# Reshaping a nanobody against a PadR-family regulator

The target is the PadR N-terminal domain-containing protein, a transcription regulator from Bacillota, and the binder is a 113-residue nanobody.

Target sequence: MPREQFQNLTEPMYYILISLIEERCGVDIMASVEEISKGRVKVGPGTLYALLGRFEKEGIIRETEVVGRKRSYIITNKGLEILKDEYNRLILLVEDGKSFLGGYNNGIGK

Starting nanobody: QVQLVESGGGLVQPGRSLRLSCAASGYLANFNGAAWYRQAPGKQRELVASIILDSFIKYADSVKGRFTISRDNGKNTVYLQMNSLKPEDTAVYYCNVYIGKYWGQGTQVTVSS

The predicted pose of the binder on its target:
Amino acid sequence: MPREQFQNLTEPMYYILISLIEERCGVDIMASVEEISKGRVKVGPGTLYALLGRFEKEGIIRETEVVGRKRSYIITNKGLEILKDEYNRLILLVEDGKSFLGGYNNGIGK
Amino acid sequence: QVQLVESGGGLVQPGRSLRLSCAASGYLANFNGAAWYRQAPGKQRELVASIILDSFIKYADSVKGRFTISRDNGKNTVYLQMNSLKPEDTAVYYCNVYIGKYWGQGTQVTVSS
């Protein structure tokens, strides 16, 4: 397929998709992203809902049952494949960098 | 106050099999992600196997080909079939659902001649 658009996940996208392995509403997604990233990544409501809309349009997530007027979401099998591919890409980046940077102190953010 | 019930552990001879079960009740049911971890005395807890939905399954290298993780269609129970058990498989096995969030009490598996 010569016209495939290949997009890497941004850091917020990565953590949003991880948080949606289980069903969550928007407030819980923001909390989960901050918790999973240990405070390094914080996503505001505007950015979150723009990304959720895009992910839903692309079939990466789906809306689930509405509970108490809150919309909840969950990752699809397509989304899980994208997430797994990104995880593997990051592993390759770390492996490629090892011999040049000499350290194993990866992921020391804040 | 864990809502997970593990069962199926015990003492067995090397080469034998055990099947662990982990049943979730109440609002812990319908999980999508589940895993089995184990911890031997004096060692850190390590991932043994994980499953997300029905399609993303991972195993530790030390158990590949011998252990099988599975779940029932109701998403209430996750299983670990452990074949060809070795003494180094001796550990407390912990069920985890909602990836990293809810843990069972653990069930002892001892493989000894």

Every structure and every effect on binding described here comes from computation rather than experiment. Residues are numbered sequentially along each chain, without an antibody numbering scheme.

The starting design meets the target in two neighboring areas. In CDR1, N32 hydrogen-bonds to the backbone of target I21, while the backbones of N32 and G33 bond to E22 in the adjoining target loop. CDR3 rests Y98 against E22 and places K101 near the similarly charged target R24.

CDR2 covers the other area, largely on a target helix. Binder I52 lies against target I21 and L80, L53 against L80, and F56 against L80, E81 and K84, while S55 hydrogen-bonds to N77.

Each trial makes one or more swaps in the baseline, the best design so far, which is initially this starting nanobody.

## Trial 1: N32S/I52V/S55Y/F56V

N32S/I52V/S55Y/F56V is predicted to impair binding. The variant cannot be placed reliably on the target, so only the old contacts offer clues. Valines at 52 and 56 supply less nonpolar surface to cover target L80, while the other swaps alter two hydrogen-bonding residues. Any of these could contribute, and the baseline stays.

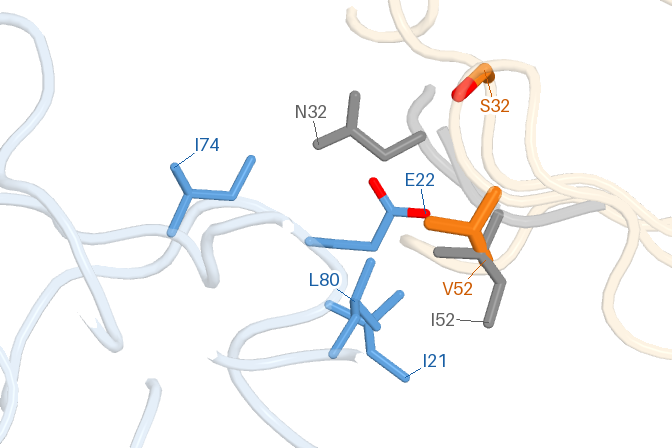
N32S and I52V near target I21, E22, I74 and L80, with the variant overlaid on the earlier pose, old side chains in gray, new ones in orange and target residues in blue. Only one of the repeated predictions is pictured each time, with dashes for its possible hydrogen bonds; the text goes by what most predictions agree on, which may be fewer bonds.

## Trial 2: F31Y/N32E/I52V/S55N

With F31Y/N32E/I52V/S55N, predicted affinity falls, and the binding position is again uncertain. N32E is a plausible liability: glutamate cannot donate a side-chain hydrogen bond to the target backbone, and it brings negative charge toward target E22. The other swaps cloud that inference, and none is kept.

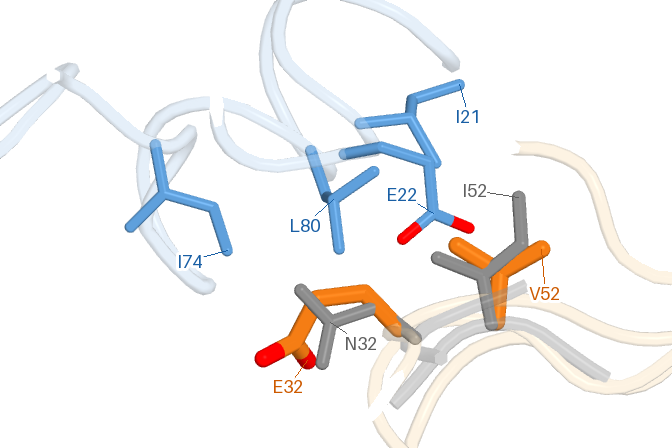
N32E and I52V, superimposed on the earlier pose beside target I21, E22, I74 and L80.

## Trial 3: F31Y/G33K/F56Y

The F31Y/G33K/F56Y variant underperforms in silico and is set aside. G33K adds a long, charged side chain where the binder's backbone bonds to target E22, and F56Y adds a hydroxyl to the ring lying on target L80. Without a dependable model of the complex, the cause remains open.

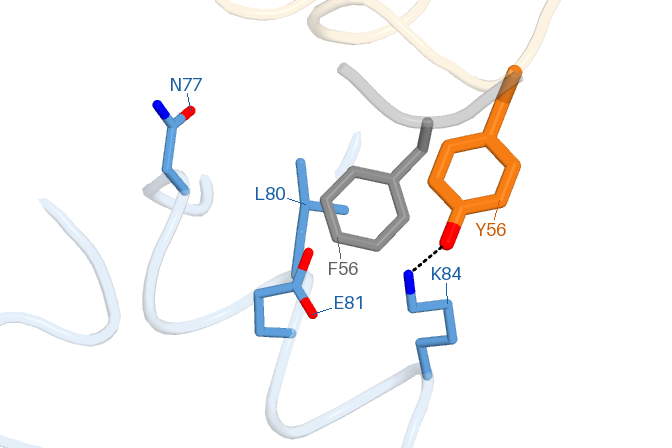
F56Y with target N77, L80, E81 and K84.

## Trial 4: F31N

F31N is expected to reduce affinity. In CDR1, F31 only grazes target E22, so its contacts hardly explain why the variant loses a well-defined pose. Perhaps short, polar asparagine supports the loop less well than a longer side chain with more nonpolar surface. F31 stays.

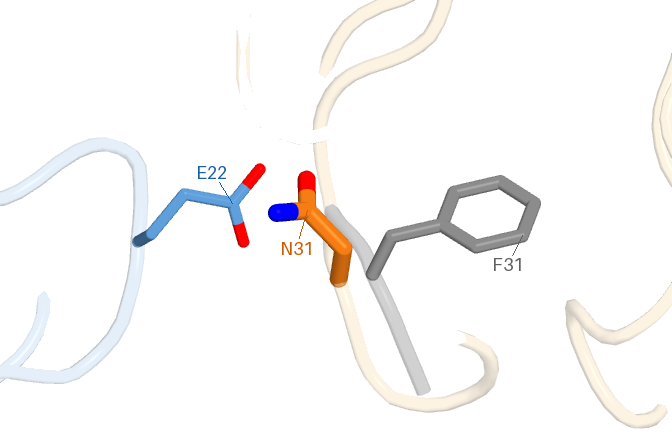
F31N next to target E22, with the variant laid over the earlier pose.

## Trial 5: F56W

F56W is predicted to improve binding. The tryptophan keeps phenylalanine's contacts with target L80 and K84, and trades E81 for L83. Its broader ring probably covers this helix face better, where two leucines and the hydrocarbon stem of a lysine offer a greasy surface. Elsewhere, binder I99 settles against target I21. This variant becomes the baseline.

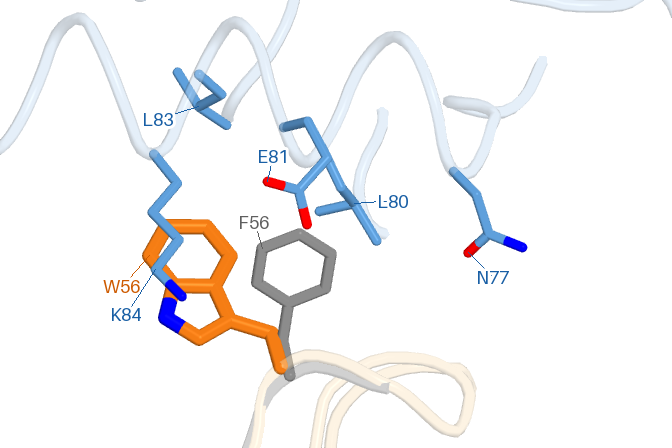
F56W among target N77, L80, E81, L83 and K84.

## Trial 6: G33Q/K58I/I99L

Predicted affinity rises with G33Q/K58I/I99L. Q33 preserves the backbone hydrogen bond to target E22. Just past W56, K58 had no lasting contact, whereas I58 leans on target Y87. In CDR3, L99 reaches target I18, S19 and E22 as well as the I21 that isoleucine touched. Binder N32 also gains packing on I21, although I52 loses L80.

Added nonpolar contact in both areas is a reasonable explanation, but the credit cannot be divided. All three swaps carry forward.

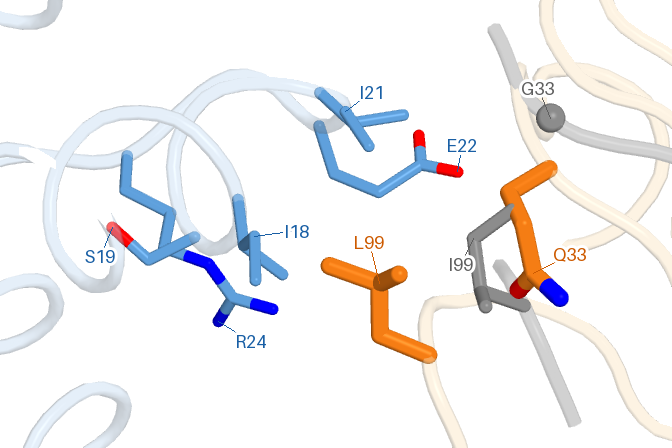
I99L and G33Q alongside target I18, S19, I21, E22 and R24.

## Trial 7: F31V/I52Y/W56E/Y98K

F31V/I52Y/W56E/Y98K is predicted to diminish binding sharply, leaving no trustworthy pose. In the baseline, W56 now spans target L80, L83, K84 and Y87, and a charged glutamate seems a poor substitute on that mostly nonpolar surface. Tyrosine at 52 might also crowd target I21, while the other swaps remove both rings near E22. The baseline is unchanged.

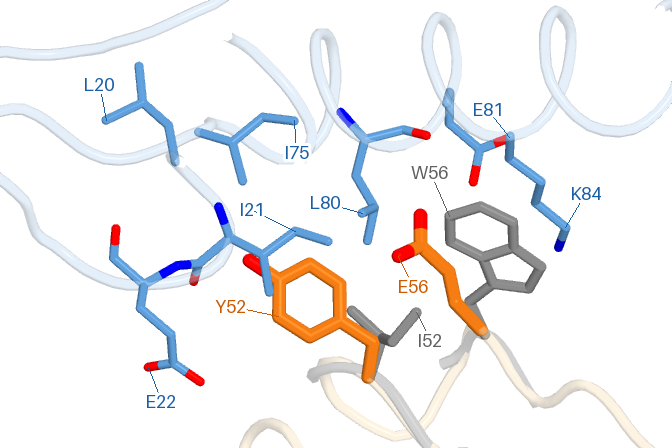
W56E and I52Y, overlaid on the earlier pose, with target L20, I21, E22, I75, L80, E81 and K84.

## Trial 8: L53M

L53M outperforms the baseline in silico. Leucine at this CDR2 position touches target L80, and methionine keeps that contact while also reaching I75 on a nearby target strand. A longer, unbranched and flexible side chain probably fits between these hydrophobic residues more easily. M53 joins the baseline.

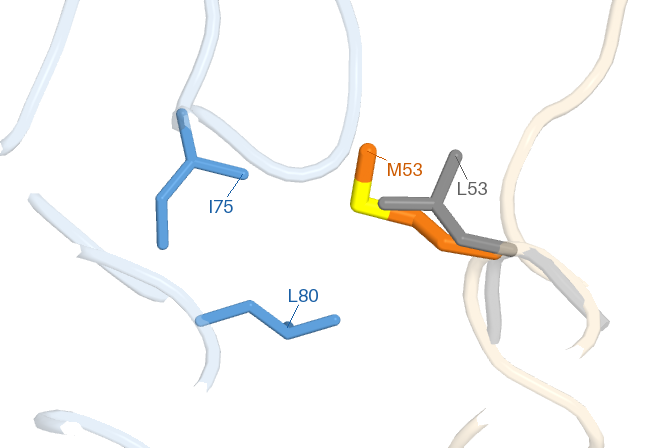
L53M with target I75 and L80.

## Trial 9: A29G/F31Y/A34H/Y98G

Together, A29G/F31Y/A34H/Y98G are expected to enhance affinity. Positions 29 and 34 in CDR1 make no steady target contact before or after. The visible change is around target E22: Y31 now packs against it, G98 barely reaches it, and binder N32 loses some packing there.

Removing the CDR3 ring may make room for the CDR1 ring, although indirect effects of G29 or H34 are also possible. All four are adopted, including F31Y, which appeared in two losing combinations. A group's result says little about any one member.

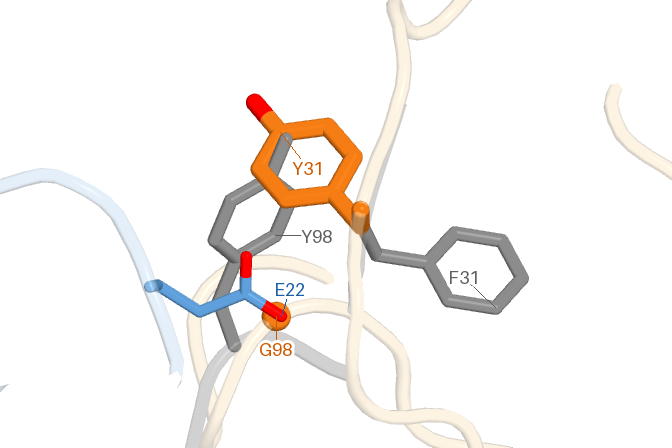
Y98G and F31Y around target E22.

## Trial 10: N32S/Q33L/I58M/L99R

Predicted affinity falls steeply with N32S/Q33L/I58M/L99R. S32 and L33 keep the hydrogen bonds to target I21 and E22, and M58 still meets target Y87. What disappears is packing: S32 no longer rests on I21, and R99 only brushes E22, where L99 lay against both residues.

This suggests that the hydrogen bonds are not enough without nonpolar cover on I21. The swaps are discarded.

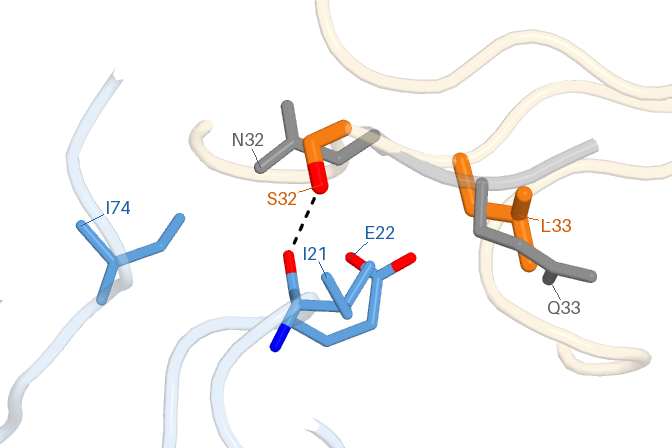
N32S and Q33L near target I21, E22 and I74.

## Trial 11: Y31F

Y31F leaves predicted binding essentially unchanged. Phenylalanine packs on target E22 as tyrosine does, so the hydroxyl appears to add little in this setting. The baseline retains Y31.

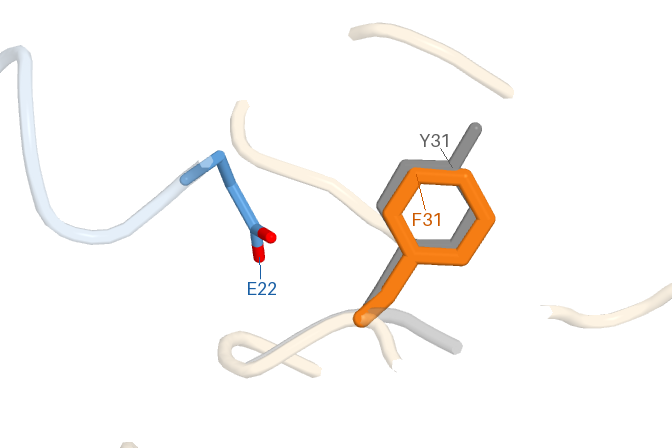
Y31F beside target E22.

## Trial 12: N32Y/S55K/G98R/L99P

N32Y/S55K/G98R/L99P underperforms badly in silico, and no convincing complex emerges. Tyrosine may be too bulky where N32 bonds to the target backbone. Proline could both bend CDR3 and give up the packing of L99 on target I21. S55, which by now only skims target L80 and K84, becomes a lysine that might repel K84, and G98R puts bulk back beside E22. These possibilities cannot be separated, and the baseline holds.

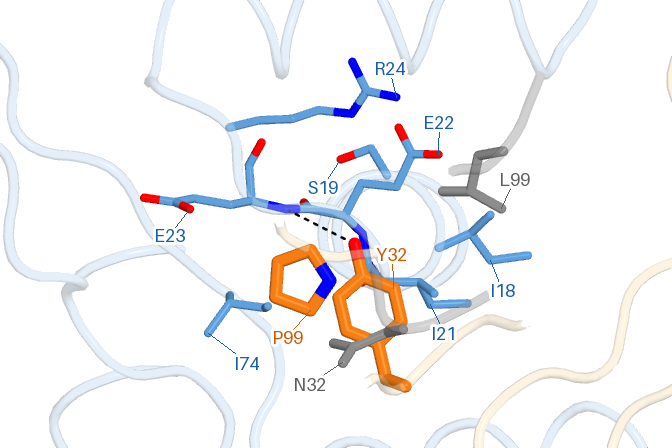
N32Y and L99P with target I18, S19, I21, E22, E23, R24 and I74.

## Trial 13: Q33E/I52F/L99K

Q33E/I52F/L99K is expected to reduce affinity greatly. With the pose unresolved, the explanation is tentative. E33 would place an acid near target E22, while F52 and K99 replace two aliphatic partners of target I21 with a rigid ring and a charge. None carries forward.

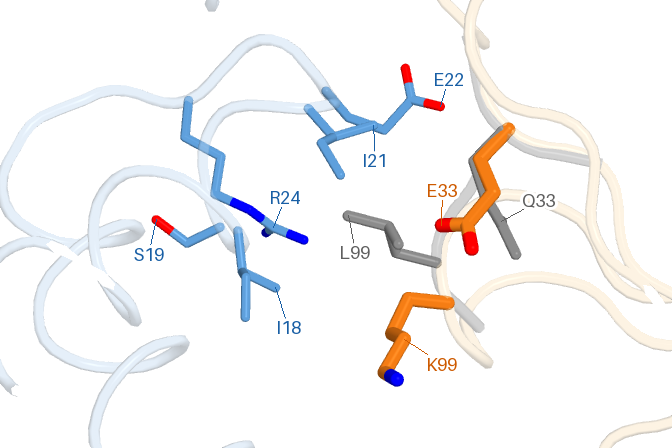
L99K and Q33E, superimposed on the earlier pose, near target I18, S19, I21, E22 and R24.

## Trial 14: G98K

G98K is predicted to impair binding. A lysine beside target E22 looks attractive on charge alone, and K98 does pack against it, but binder Y31 loses its own contact there. Positions 31 and 98 seem to compete for the same space, which fits the weak contact at 31 when 98 was tyrosine. Glycine stays.

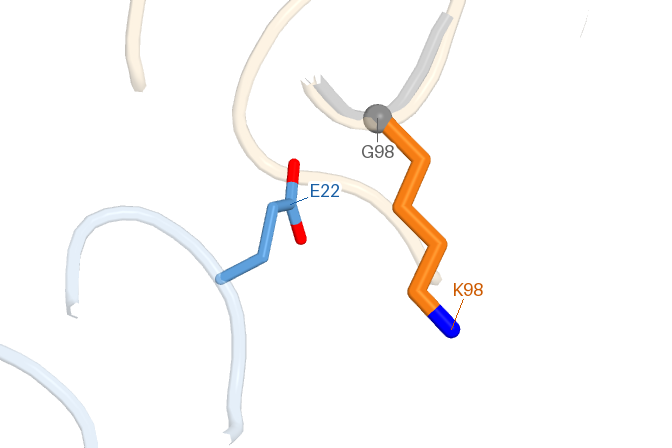
G98K beside target E22.

## Trial 15: Y31K

With Y31K, predicted affinity holds about level. Lysine packs on target E22 much as tyrosine does, with no evident reward for its opposite charge. Since tyrosine, phenylalanine and lysine all serve, while asparagine fell short in the starting design, length and nonpolar surface may matter more here than aromaticity. Y31 remains in the baseline.

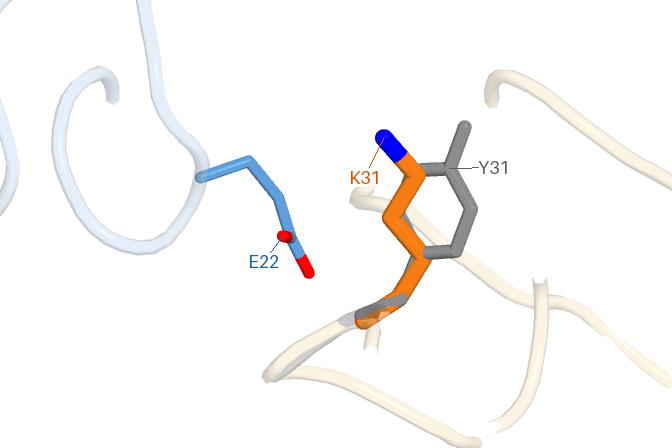
Y31K next to target E22.

## Trial 16: Y31F/M53L/I58N

Y31F/M53L/I58N is predicted to diminish binding substantially. F31 still meets target E22, and this swap was neutral alone. L53 keeps target L80, the only steady partner of M53 in the current baseline, but it reverses an earlier gain. N58 loses the contact with target Y87, and binder N32 shifts its packing from target I21 to I74.

The two CDR2 swaps are the likelier causes, in unknown proportion. The variant is dropped.

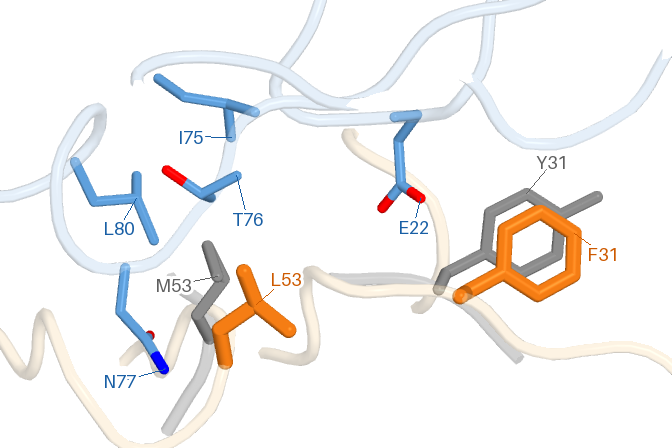
M53L and Y31F with target E22, I75, T76, N77 and L80.

## Trial 17: Y31D/I52V/W56R/I58V

Predicted affinity falls far below the baseline with Y31D/I52V/W56R/I58V, and the variant has no reliable placement. D31 would confront target E22 with like charge. R56 replaces the broad ring on the helix with a positive charge near target K84, and the valines shorten the side chains that meet target I21 and Y87. Several losses may add up, and the baseline stands.

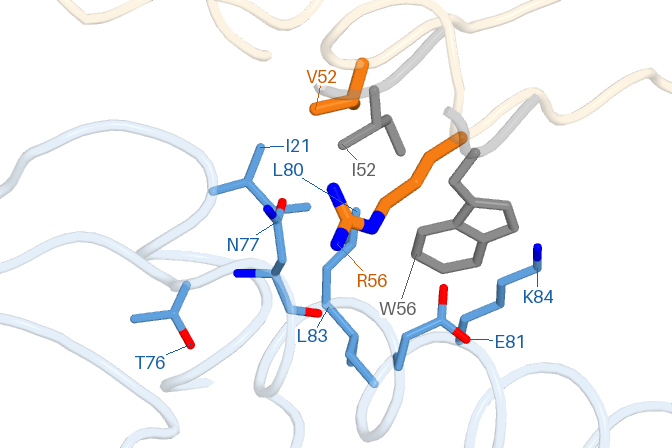
W56R and I52V, laid over the earlier pose, with target I21, T76, N77, L80, E81, L83 and K84.

## The resulting design

The best design is the one from trial 9, carrying A29G/F31Y/G33Q/A34H/L53M/F56W/K58I/Y98G/I99L. Its predicted binding is far better than that of the start, and its interface is modelled with confidence.

Final nanobody: QVQLVESGGGLVQPGRSLRLSCAASGYLGNYNQHAWYRQAPGKQRELVASIIMDSWIIYADSVKGRFTISRDNGKNTVYLQMNSLKPEDTAVYYCNVGLGKYWGQGTQVTVSS

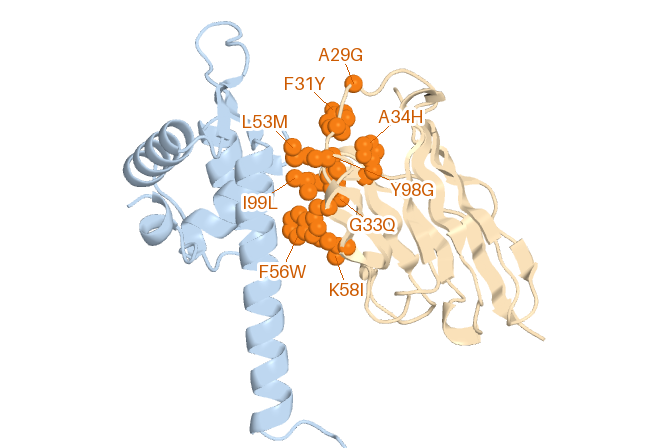
The whole final complex, with the target in pale blue, the binder in pale orange and the side chains that differ from the start as orange spheres.

## What this target wants from a binder

The predictions favor broad nonpolar cover on the target helix bearing L80, L83, K84 and Y87. Tryptophan at binder position 56 and methionine at 53 have the clearest support, since each improved predicted binding alone. Isoleucine at 58 extends the cover to Y87, though it arrived with other swaps.

Around target I21 and E22, the models favor aliphatic packing from binder I52 and L99, together with hydrogen bonds from N32 and the backbone at 33. Position 31 accepts tyrosine, phenylalanine or lysine, and glycine at 98 appears to leave it room.

The predictions argue against short, polar asparagine at 31, and against lysine at 98 despite the nearby acid. More tentatively, because the evidence comes from combined swaps, they disfavor charges at 56 or 99, acids at 31 to 33, a polar residue at 58, and replacing N32 or I52.